The target is a MarR family DNA-binding transcriptional regulator from Agreia, possibly a single domain of it.

Target sequence: MTENWLTPAEAGLWRQWVDVQWKLERRLGEQLRPFGLTHGEYAILSILEANGPTGCRMTRLGELTQNPKTRLTQQVRRLEQAHLVSRAAVEEDARGVRVVLTDEGRRVLAAAAPGHSHVVRELVVGHIGEEDARVFARVLRDIENRLDAQGQAAGS

Starting nanobody, numbered sequentially along the chain: QVQLVESGGGLVQTGDSLRLSCAASGRTSRIKDMGWFRQAPGKERELVAAIDWIFPFKYYADFAKGRFTISRDNAKNMLYLRMSSLKPEDTAVYYCAASKYWAVNYEEEEFDYWGQGTQVTVSS

A model of the two together, with the target as the first chain:
């Protein structure tokens, strides 16, 4: 009986990837908890800051966060209930909705961002040498290409 | 496919300021990084500045720090480069570039799409 037809080396890499991902997400969540944010919510606020005072359309935000519409709607509602974001109608498209970062959302993001960057630097990227970063970036790009190609084929 | 068209180049004098623009069109929804590169005669193409198209991060080459400002307008799919305190050494063809992936080392091989360039000439 095959072990799901992964070789021992492939299975080792896969299990290590999963273990690292779980541990990293826990540490990111721990750093963000005092600010009342999940990692996904932090990412939403960061994207909104980058898009300026006009915010970001819900559909675009879904694309950028890789979240299903249902999960994104729940995240935005929670952020809105916490007064960190608001919704605005789009004047040029009455059916469109934009999510806009509030002043309080901007303040919370600014407070959380240094610690978030510190965790990422200390646990992941601050210890990767330049050559390893090139290899890692190439591997990640190749994986993303395969994911995107399968997603396009499945959606068409 | 993404098409990039630069504008705003020209002849200026030492000390002048100049603003370059880049219009992106086509399948722009997957762009993650954009940047400006330049190539002086007889030299290799080099990064000037890059900007994360999704998150609030920017990067500047050492020679650009304090003199150049990269910015963007996502609603218009426009990338900008404001260059101040221009020197004859800044004379080059300036290229707009974009990538479907975040650049790590900001090497030209990491950018998938390129404009045809706009000439900037800084006279003494």
């Amino acid at each position: 009986m095959t072990e799901n037809w992964l070789t021992p080396a492939e299975a080792g890499l896969w299990r290590q990837w999963v273990d690292v991902q779980w541990k990293l997400e826990r540490r990111l969540g721990e750093q963000l908890r005092p600010f009342g944010l999940t990692h996904g919510e932090y990412a939403i606020l960061s994207i909104l800051e980058a898009n300026g005072p006009t915010g970001c359309r819900m559909t675009r935000l879904g694309e950028l966060t890789q979240n299903p519409k249902t999960r994104l709607t729940q995240q935005v509602r929670r952020l809105e209930q916490a007064h960190l974001v608001s919704r605005a109608a789009v004047e040029e498209d009455a059916r469109g909705v934009r999510v806009v970062l509030t002043d309080e959302g901007r303040r919370v993001l600014a407070a959380a961002a240094p610690g978030h960057s510190h965790v990422v630097r200390e646990l992941v990227v601050g210890h990767i040498g330049e050559e390893d970063a090139r290899v890692f970036a190439r591997v990640l790009r190749d994986i993303e290409n395969r994911l995107d190609a399968q997603g396009q084929a499945a959606g068409s | 496919q993404v098409q990039l068209v630069e504008s705003g180049g020209g002849l200026v004098q030492t000390g002048d300021s100049l603003r370059l623009s880049c219009a992106a069109s086509g399948r722009t929804s997957r762009i993650k990084d954009m940047g400006w590169f330049r190539q002086a005669p007889g030299k290799e193409r080099e990064l000037v500045a890059a900007i994360d198209w999704i998150f609030p991060f920017k990067y500047y080459a050492d020679f650009a720090k304090g003199r150049f400002t990269i910015s963007r307008d996502n609603a218009k799919n426009m990338l900008y480069l404001r260059m101040s305190s221009l020197k004859p050494e800044d004379t080059a063809v300036y290229y707009c570039a974009a990538s479907k992936y975040w650049a790590v080392n900001y090497e030209e091989e990491e950018f998938d799409y390129w404009g045809q360039g706009t000439q900037v000439t800084v006279s003494s």

All structures and effects described here are computed predictions, and no binding has been measured.

The first step, R30K in CDR1, leaves the ranking essentially unchanged. The binder's Arg30 only grazes target Gln152, and lysine keeps the positive charge without finding a lasting partner. Binder Asn105 also slips off target Arg134, at no evident cost. The starting nanobody remains the working design.

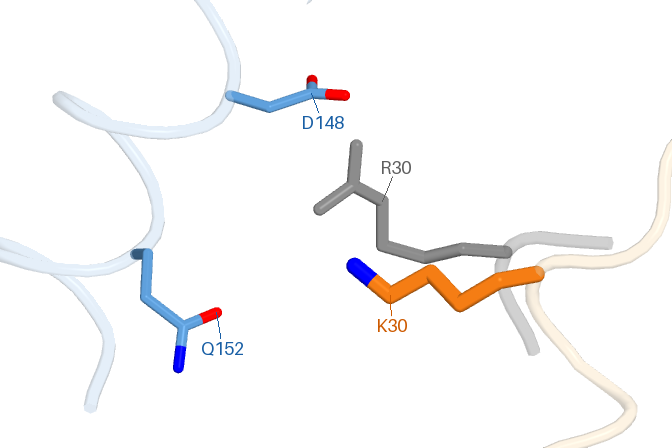
R30K near target Asp148 and Gln152, with the old side chain in gray, the new one in orange and target residues in blue, as in all the close-ups. The close-ups each come from a single predicted structure, whose polar contacts are dashed; the description keeps to bonds found in a majority of the models.

With S29T in CDR1, F55R in CDR2 and Y101W in CDR3, the modelled interface deteriorates. In the working design, the backbone of Ser29 hydrogen-bonds to target Arg60, and Phe55 lies against target Ser46 and Ile47. Tyr101 rests on target Arg141, Glu144 and Asn145, hydrogen-bonding to the last. The variant cannot be placed reliably, and no single substitution can be blamed.

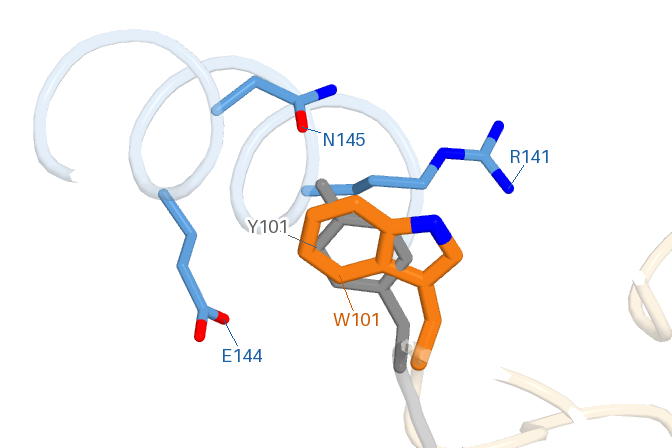
Y101W beside target Arg141, Glu144 and Asn145.

R30H ranks worse. Histidine brushes target Gln152 much as arginine does, while binder Tyr101 loses its packing against target Asn145. Since lysine is tolerated, a long, positive side chain may suit position 30, though the local contacts do not show why.

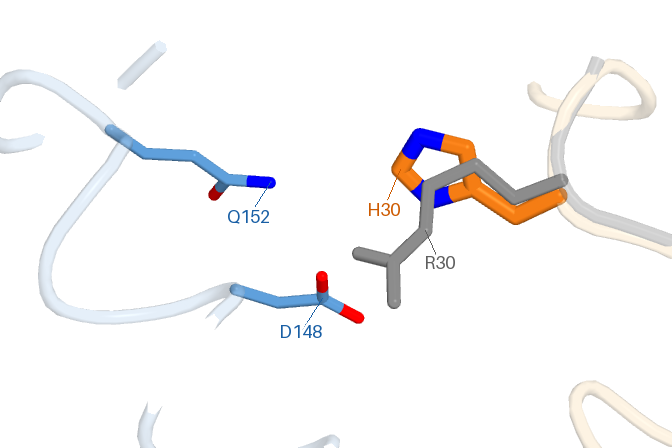
R30H with target Asp148 and Gln152.

W102E, in CDR3, is strongly disfavored by the calculation. Trp102 has no persistent contact with the target, yet the glutamate variant has no dependable binding position. Perhaps the large ring supports the loop that presents neighboring Tyr101, a job a small charged group would do poorly.

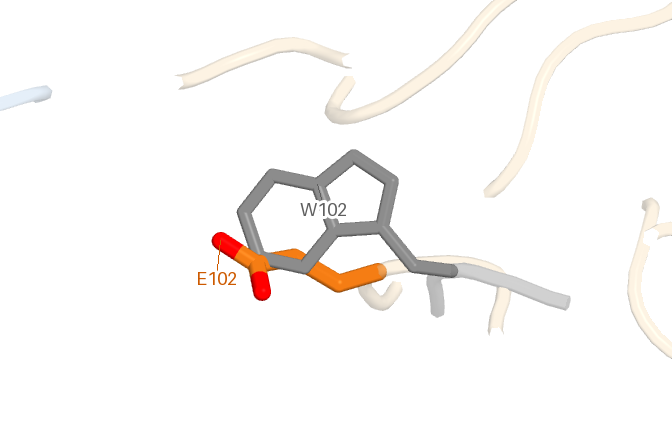
W102E, with no target residue close enough to be drawn.

Together, I54Q in CDR2 and V104I in CDR3 are expected to hurt badly. Ile54 normally sits against target Ile47 and Leu64, and Val104 against target Ala133 and Ala137. The variant's placement is uncertain. A polar amide could be a poor match for the first hydrophobic patch, or added bulk could crowd the second.

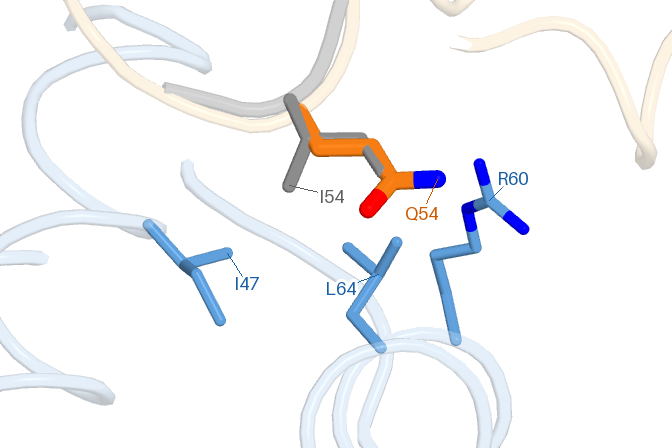
I54Q among target Ile47, Arg60 and Leu64.

The next step combines R30Y with N105S and E110Q in CDR3, and it ranks worse. Binder Asn105 lies against target Arg134, whereas Arg30 and Glu110 only skim target Gln152 and Arg141, respectively. Serine offers less surface than asparagine, but without a trustworthy model of the complex the cause stays open.

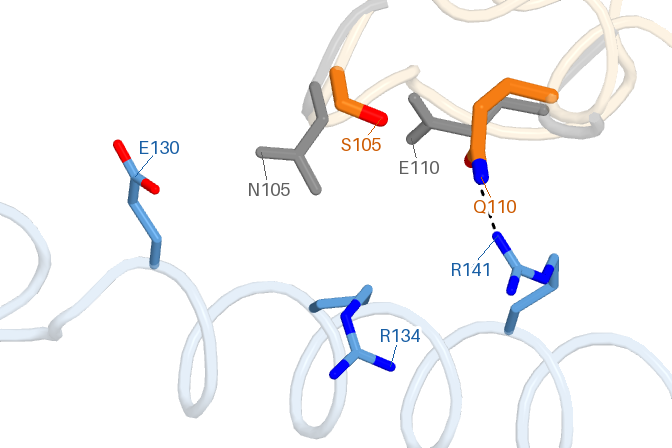
N105S and E110Q near target Glu130, Arg134 and Arg141.

K32G in CDR1, paired with Y101Q, is predicted to impair binding severely. Glycine removes the charge behind Lys32's salt bridge to target Glu144, and glutamine removes the ring that rests on the same stretch of helix. Either loss could explain why no convincing complex emerges.

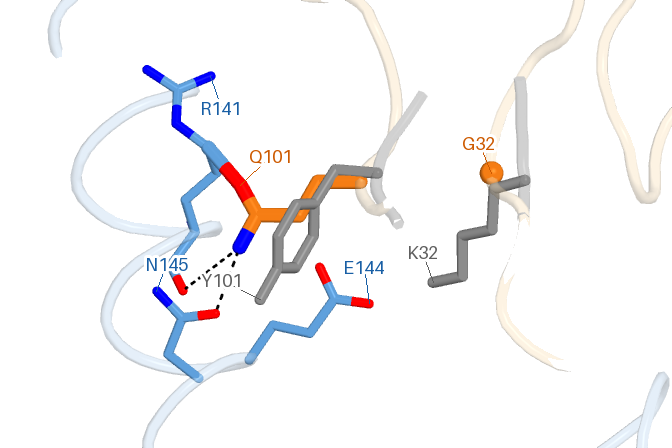
Y101Q and K32G with target Arg141, Glu144 and Asn145.

Y101R alone makes the modelled interface deteriorate sharply. The binder is no longer placed with confidence, and here the change at 101 is responsible. Arginine could in principle pair with target Glu144, but it brings positive charge close to target Arg141 and probably cannot reproduce tyrosine's mix of ring packing and hydrogen bonding.

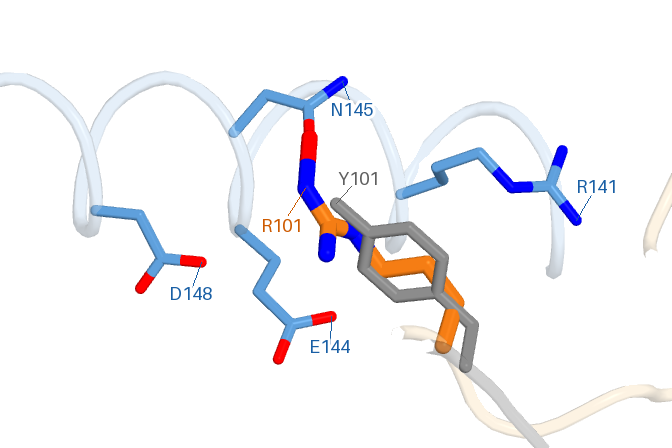
Y101R beside target Arg141, Glu144, Asn145 and Asp148.

S29F with Y101T ranks far worse, and the binding position is unresolved. Threonine keeps a hydroxyl but is probably too short to reach target Asn145 as tyrosine does. Phenylalanine might also disturb the CDR1 backbone where it meets target Arg60.

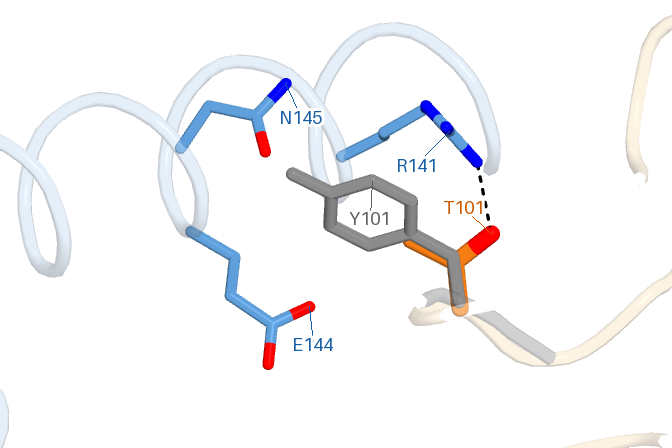
Y101T facing target Arg141, Glu144 and Asn145.

The calculation disfavors the combination of I54D, N105V and E110Q. Asp54 forms a salt bridge with target Arg60 and still touches target Leu64, but gives up target Ile47, while binder Phe55 loses target Ser46. Val105 keeps the contact with target Arg134, and Gln110 hydrogen-bonds to target Arg141. The new polar interactions may not repay the lost CDR2 packing, although the three effects cannot be separated.

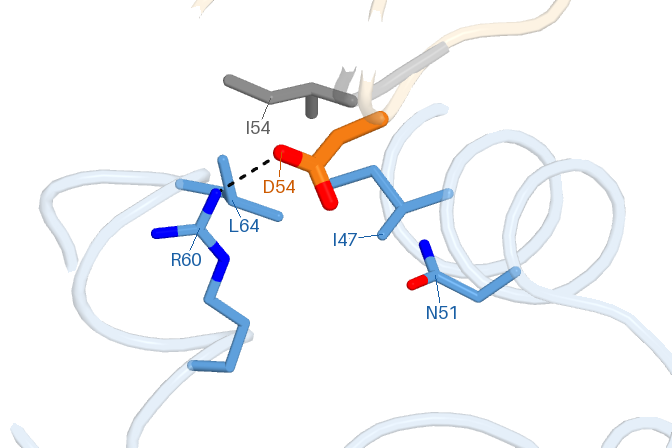
I54D among target Ile47, Asn51, Arg60 and Leu64.

S29N, I54P and the CDR3 substitution S99N are together expected to hurt considerably. No reliable arrangement of the two proteins is found. Ser99 has no regular target partner to lose, whereas proline could bend the CDR2 backbone next to target Ile47 and Leu64, and asparagine at 29 could shift the loop near target Arg60.

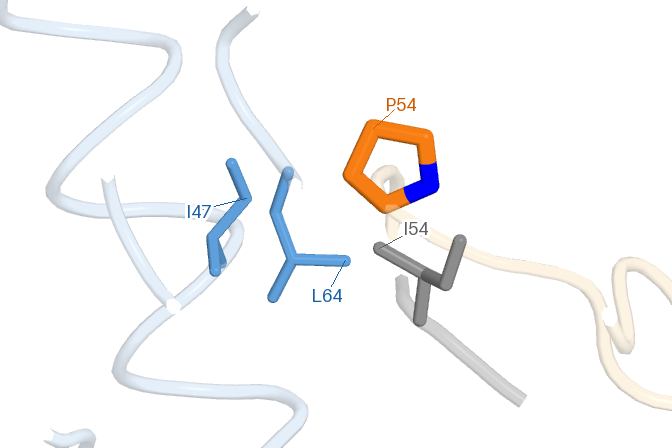
I54P next to target Ile47 and Leu64.

A step carrying I54H, S99E and Y101W also ranks far worse, with the binder's position in doubt. Histidine puts a polar ring where isoleucine meets a hydrophobic patch, glutamate adds charge to CDR3, and tryptophan is bulkier than tyrosine and lacks its hydroxyl. Both variants containing Trp101 fare poorly, but neither isolates it.

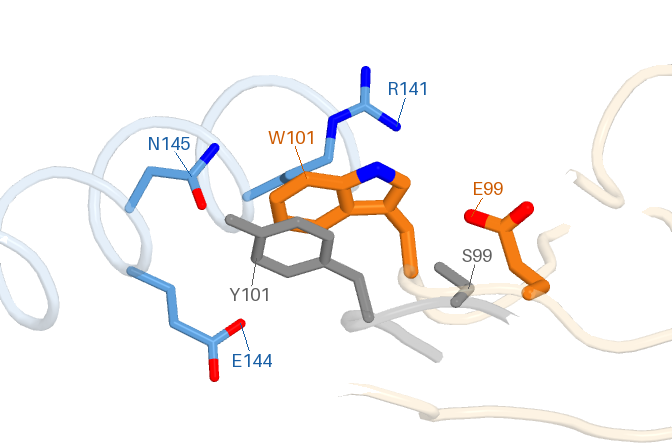
Y101W and S99E near target Arg141, Glu144 and Asn145.

Y101V and E107F, both in CDR3, are strongly disfavored. Valine cannot hydrogen-bond to target Asn145 through its side chain, and phenylalanine cannot replace the salt bridge from Glu107 to target Arg134. The model is too uncertain to show what takes their place.

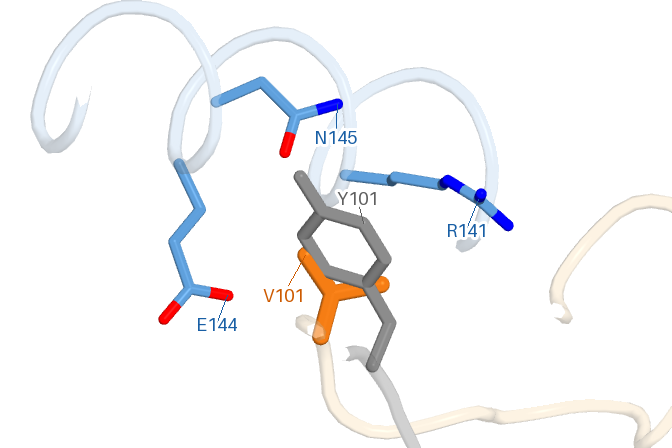
Y101V with target Arg141, Glu144 and Asn145.

On its own, S99N neither helps nor hurts appreciably in the prediction. The longer side chain just reaches target Arg141, while binder Asn105 loses its contact with target Arg134. This tolerance suggests that S29N, I54P or both drive the earlier decline. The working design is still the starting sequence.

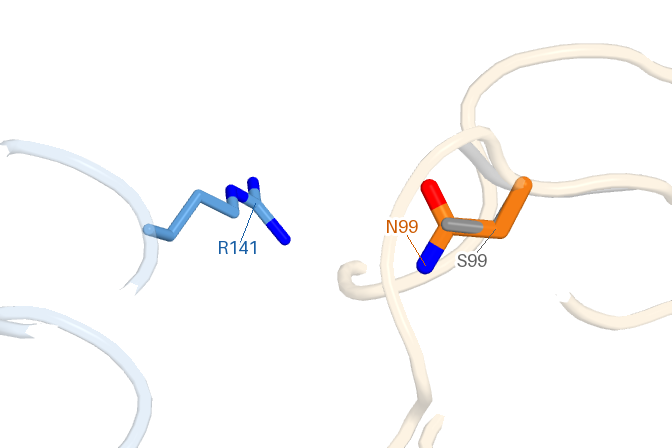
S99N near target Arg141.

S29I with F55K is predicted to impair binding greatly, and the complex is poorly defined. Like arginine before it, lysine at 55 replaces an aromatic ring with a flexible, charged chain beside target Ser46 and Ile47. Both come with a change at Ser29, however, so disruption near target Arg60 is just as possible.

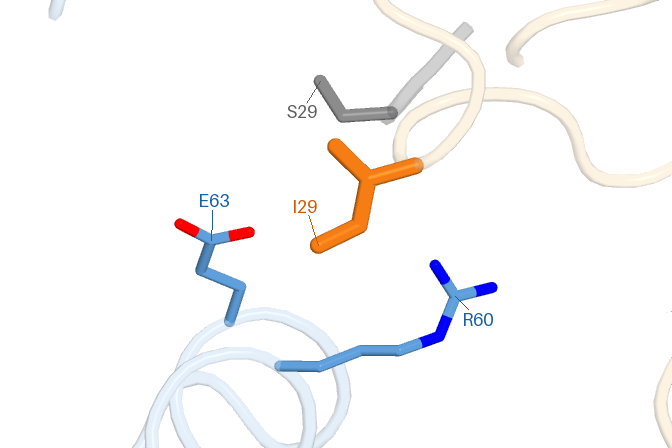
S29I beside target Arg60 and Glu63.

With F55Y and E110P, the modelled interface improves. Tyr55 keeps the ring against target Ser46 and Ile47 and adds a hydroxyl. Pro110 gives up a faint contact with target Arg141, which instead forms a salt bridge with binder Glu109. Meanwhile, Tyr101 loses packing against target Glu144 and Asn145, and Val104 against target Ala137. The contacts do not clearly explain the gain, but both substitutions enter the working design.

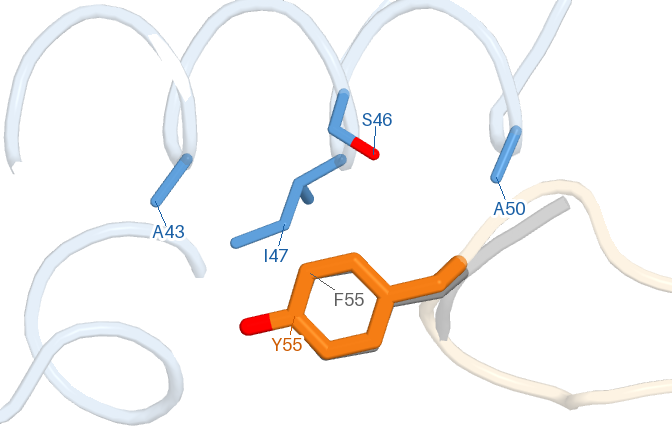
F55Y with target Ala43, Ser46, Ile47 and Ala50.

I54V, N105F and P110E together rank better than this new working design. The smaller but still hydrophobic Val54 keeps target Ile47 and Leu64. Where Asn105 by now only brushes target Glu130, Phe105 spreads across target Glu130, Ala133 and Arg134. That broader contact is a plausible, unisolated source of the gain, since a ring can lie on alanine and the nonpolar stems of charged residues.

The restored Glu110 lightly touches target Arg141, and the bridge from binder Glu109 disappears. Binder Tyr101 regains target Glu144, and Glu107 again pairs with target Arg134. All three substitutions are carried forward.

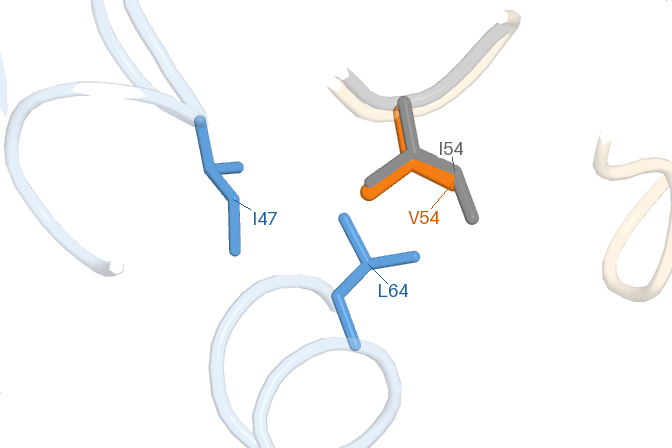
I54V against target Ile47 and Leu64.

F57G, in CDR2, is favored by the calculation and joins the working design. Neither phenylalanine nor glycine holds a contact with the target here, so the effect appears indirect. Binder Tyr55 now reaches target Ala43, and binder Asp112 forms a salt bridge with target Arg141. Removing the ring and freeing the backbone may let CDR2 settle more closely.

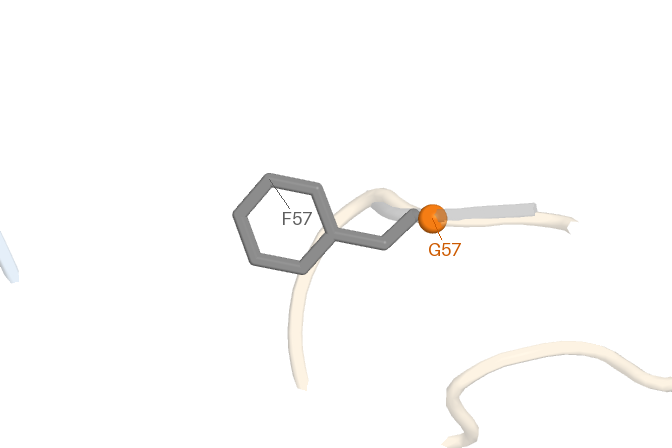
F57G, with no target residue near enough to be drawn.

The best design overall carries I54V, F55Y, F57G and N105F. It ranks far better than the start, and its interface is predicted with confidence.

Final sequence: QVQLVESGGGLVQTGDSLRLSCAASGRTSRIKDMGWFRQAPGKERELVAAIDWVYPGKYYADFAKGRFTISRDNAKNMLYLRMSSLKPEDTAVYYCAASKYWAVFYEEEEFDYWGQGTQVTVSS

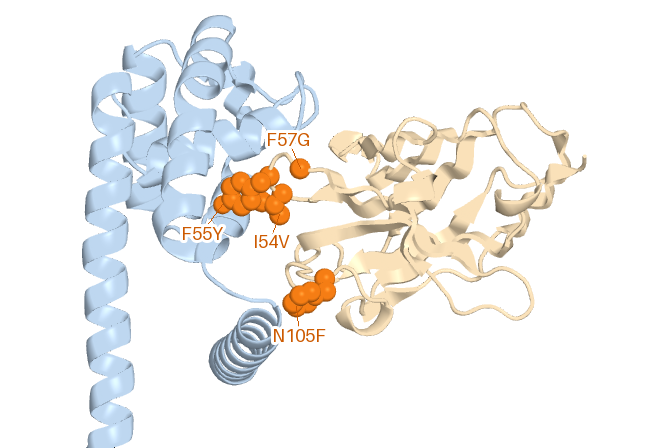
The final complex, with the target in pale blue, the binder in pale orange and side chains that differ from the start as orange spheres.

On this helical surface, the predictions favor compact hydrophobic packing from CDR2: valine or isoleucine at 54 against target Ile47 and Leu64, an aromatic ring at 55 over target Ala43, Ser46 and Ile47, Pro56 beside target Ala50, and glycine at 57. Nearby, framework Arg72 and Asn74 hydrogen-bond to the target's Ala50 backbone and Asn51, respectively, and the backbone of binder Ser29 meets target Arg60.

In CDR3, they favor Tyr101 on target Arg141 and Glu144 with its hydrogen bond to Asn145, a small hydrophobic Val104 on target Ala137, and a ring at 105 across target Glu130, Ala133 and Arg134. Complementary charges complete the site, with binder Lys32, Glu107 and Asp112 pairing with target Glu144, Arg134 and Arg141, respectively.

The clearest substitutions to avoid are Y101R, W102E and, less severely, R30H. Other replacements of Tyr101, changes at Ser29, polar residues or proline at 54, positive charge at 55, and loss of Lys32 or Glu107 are also disfavored, though only in combination with other substitutions.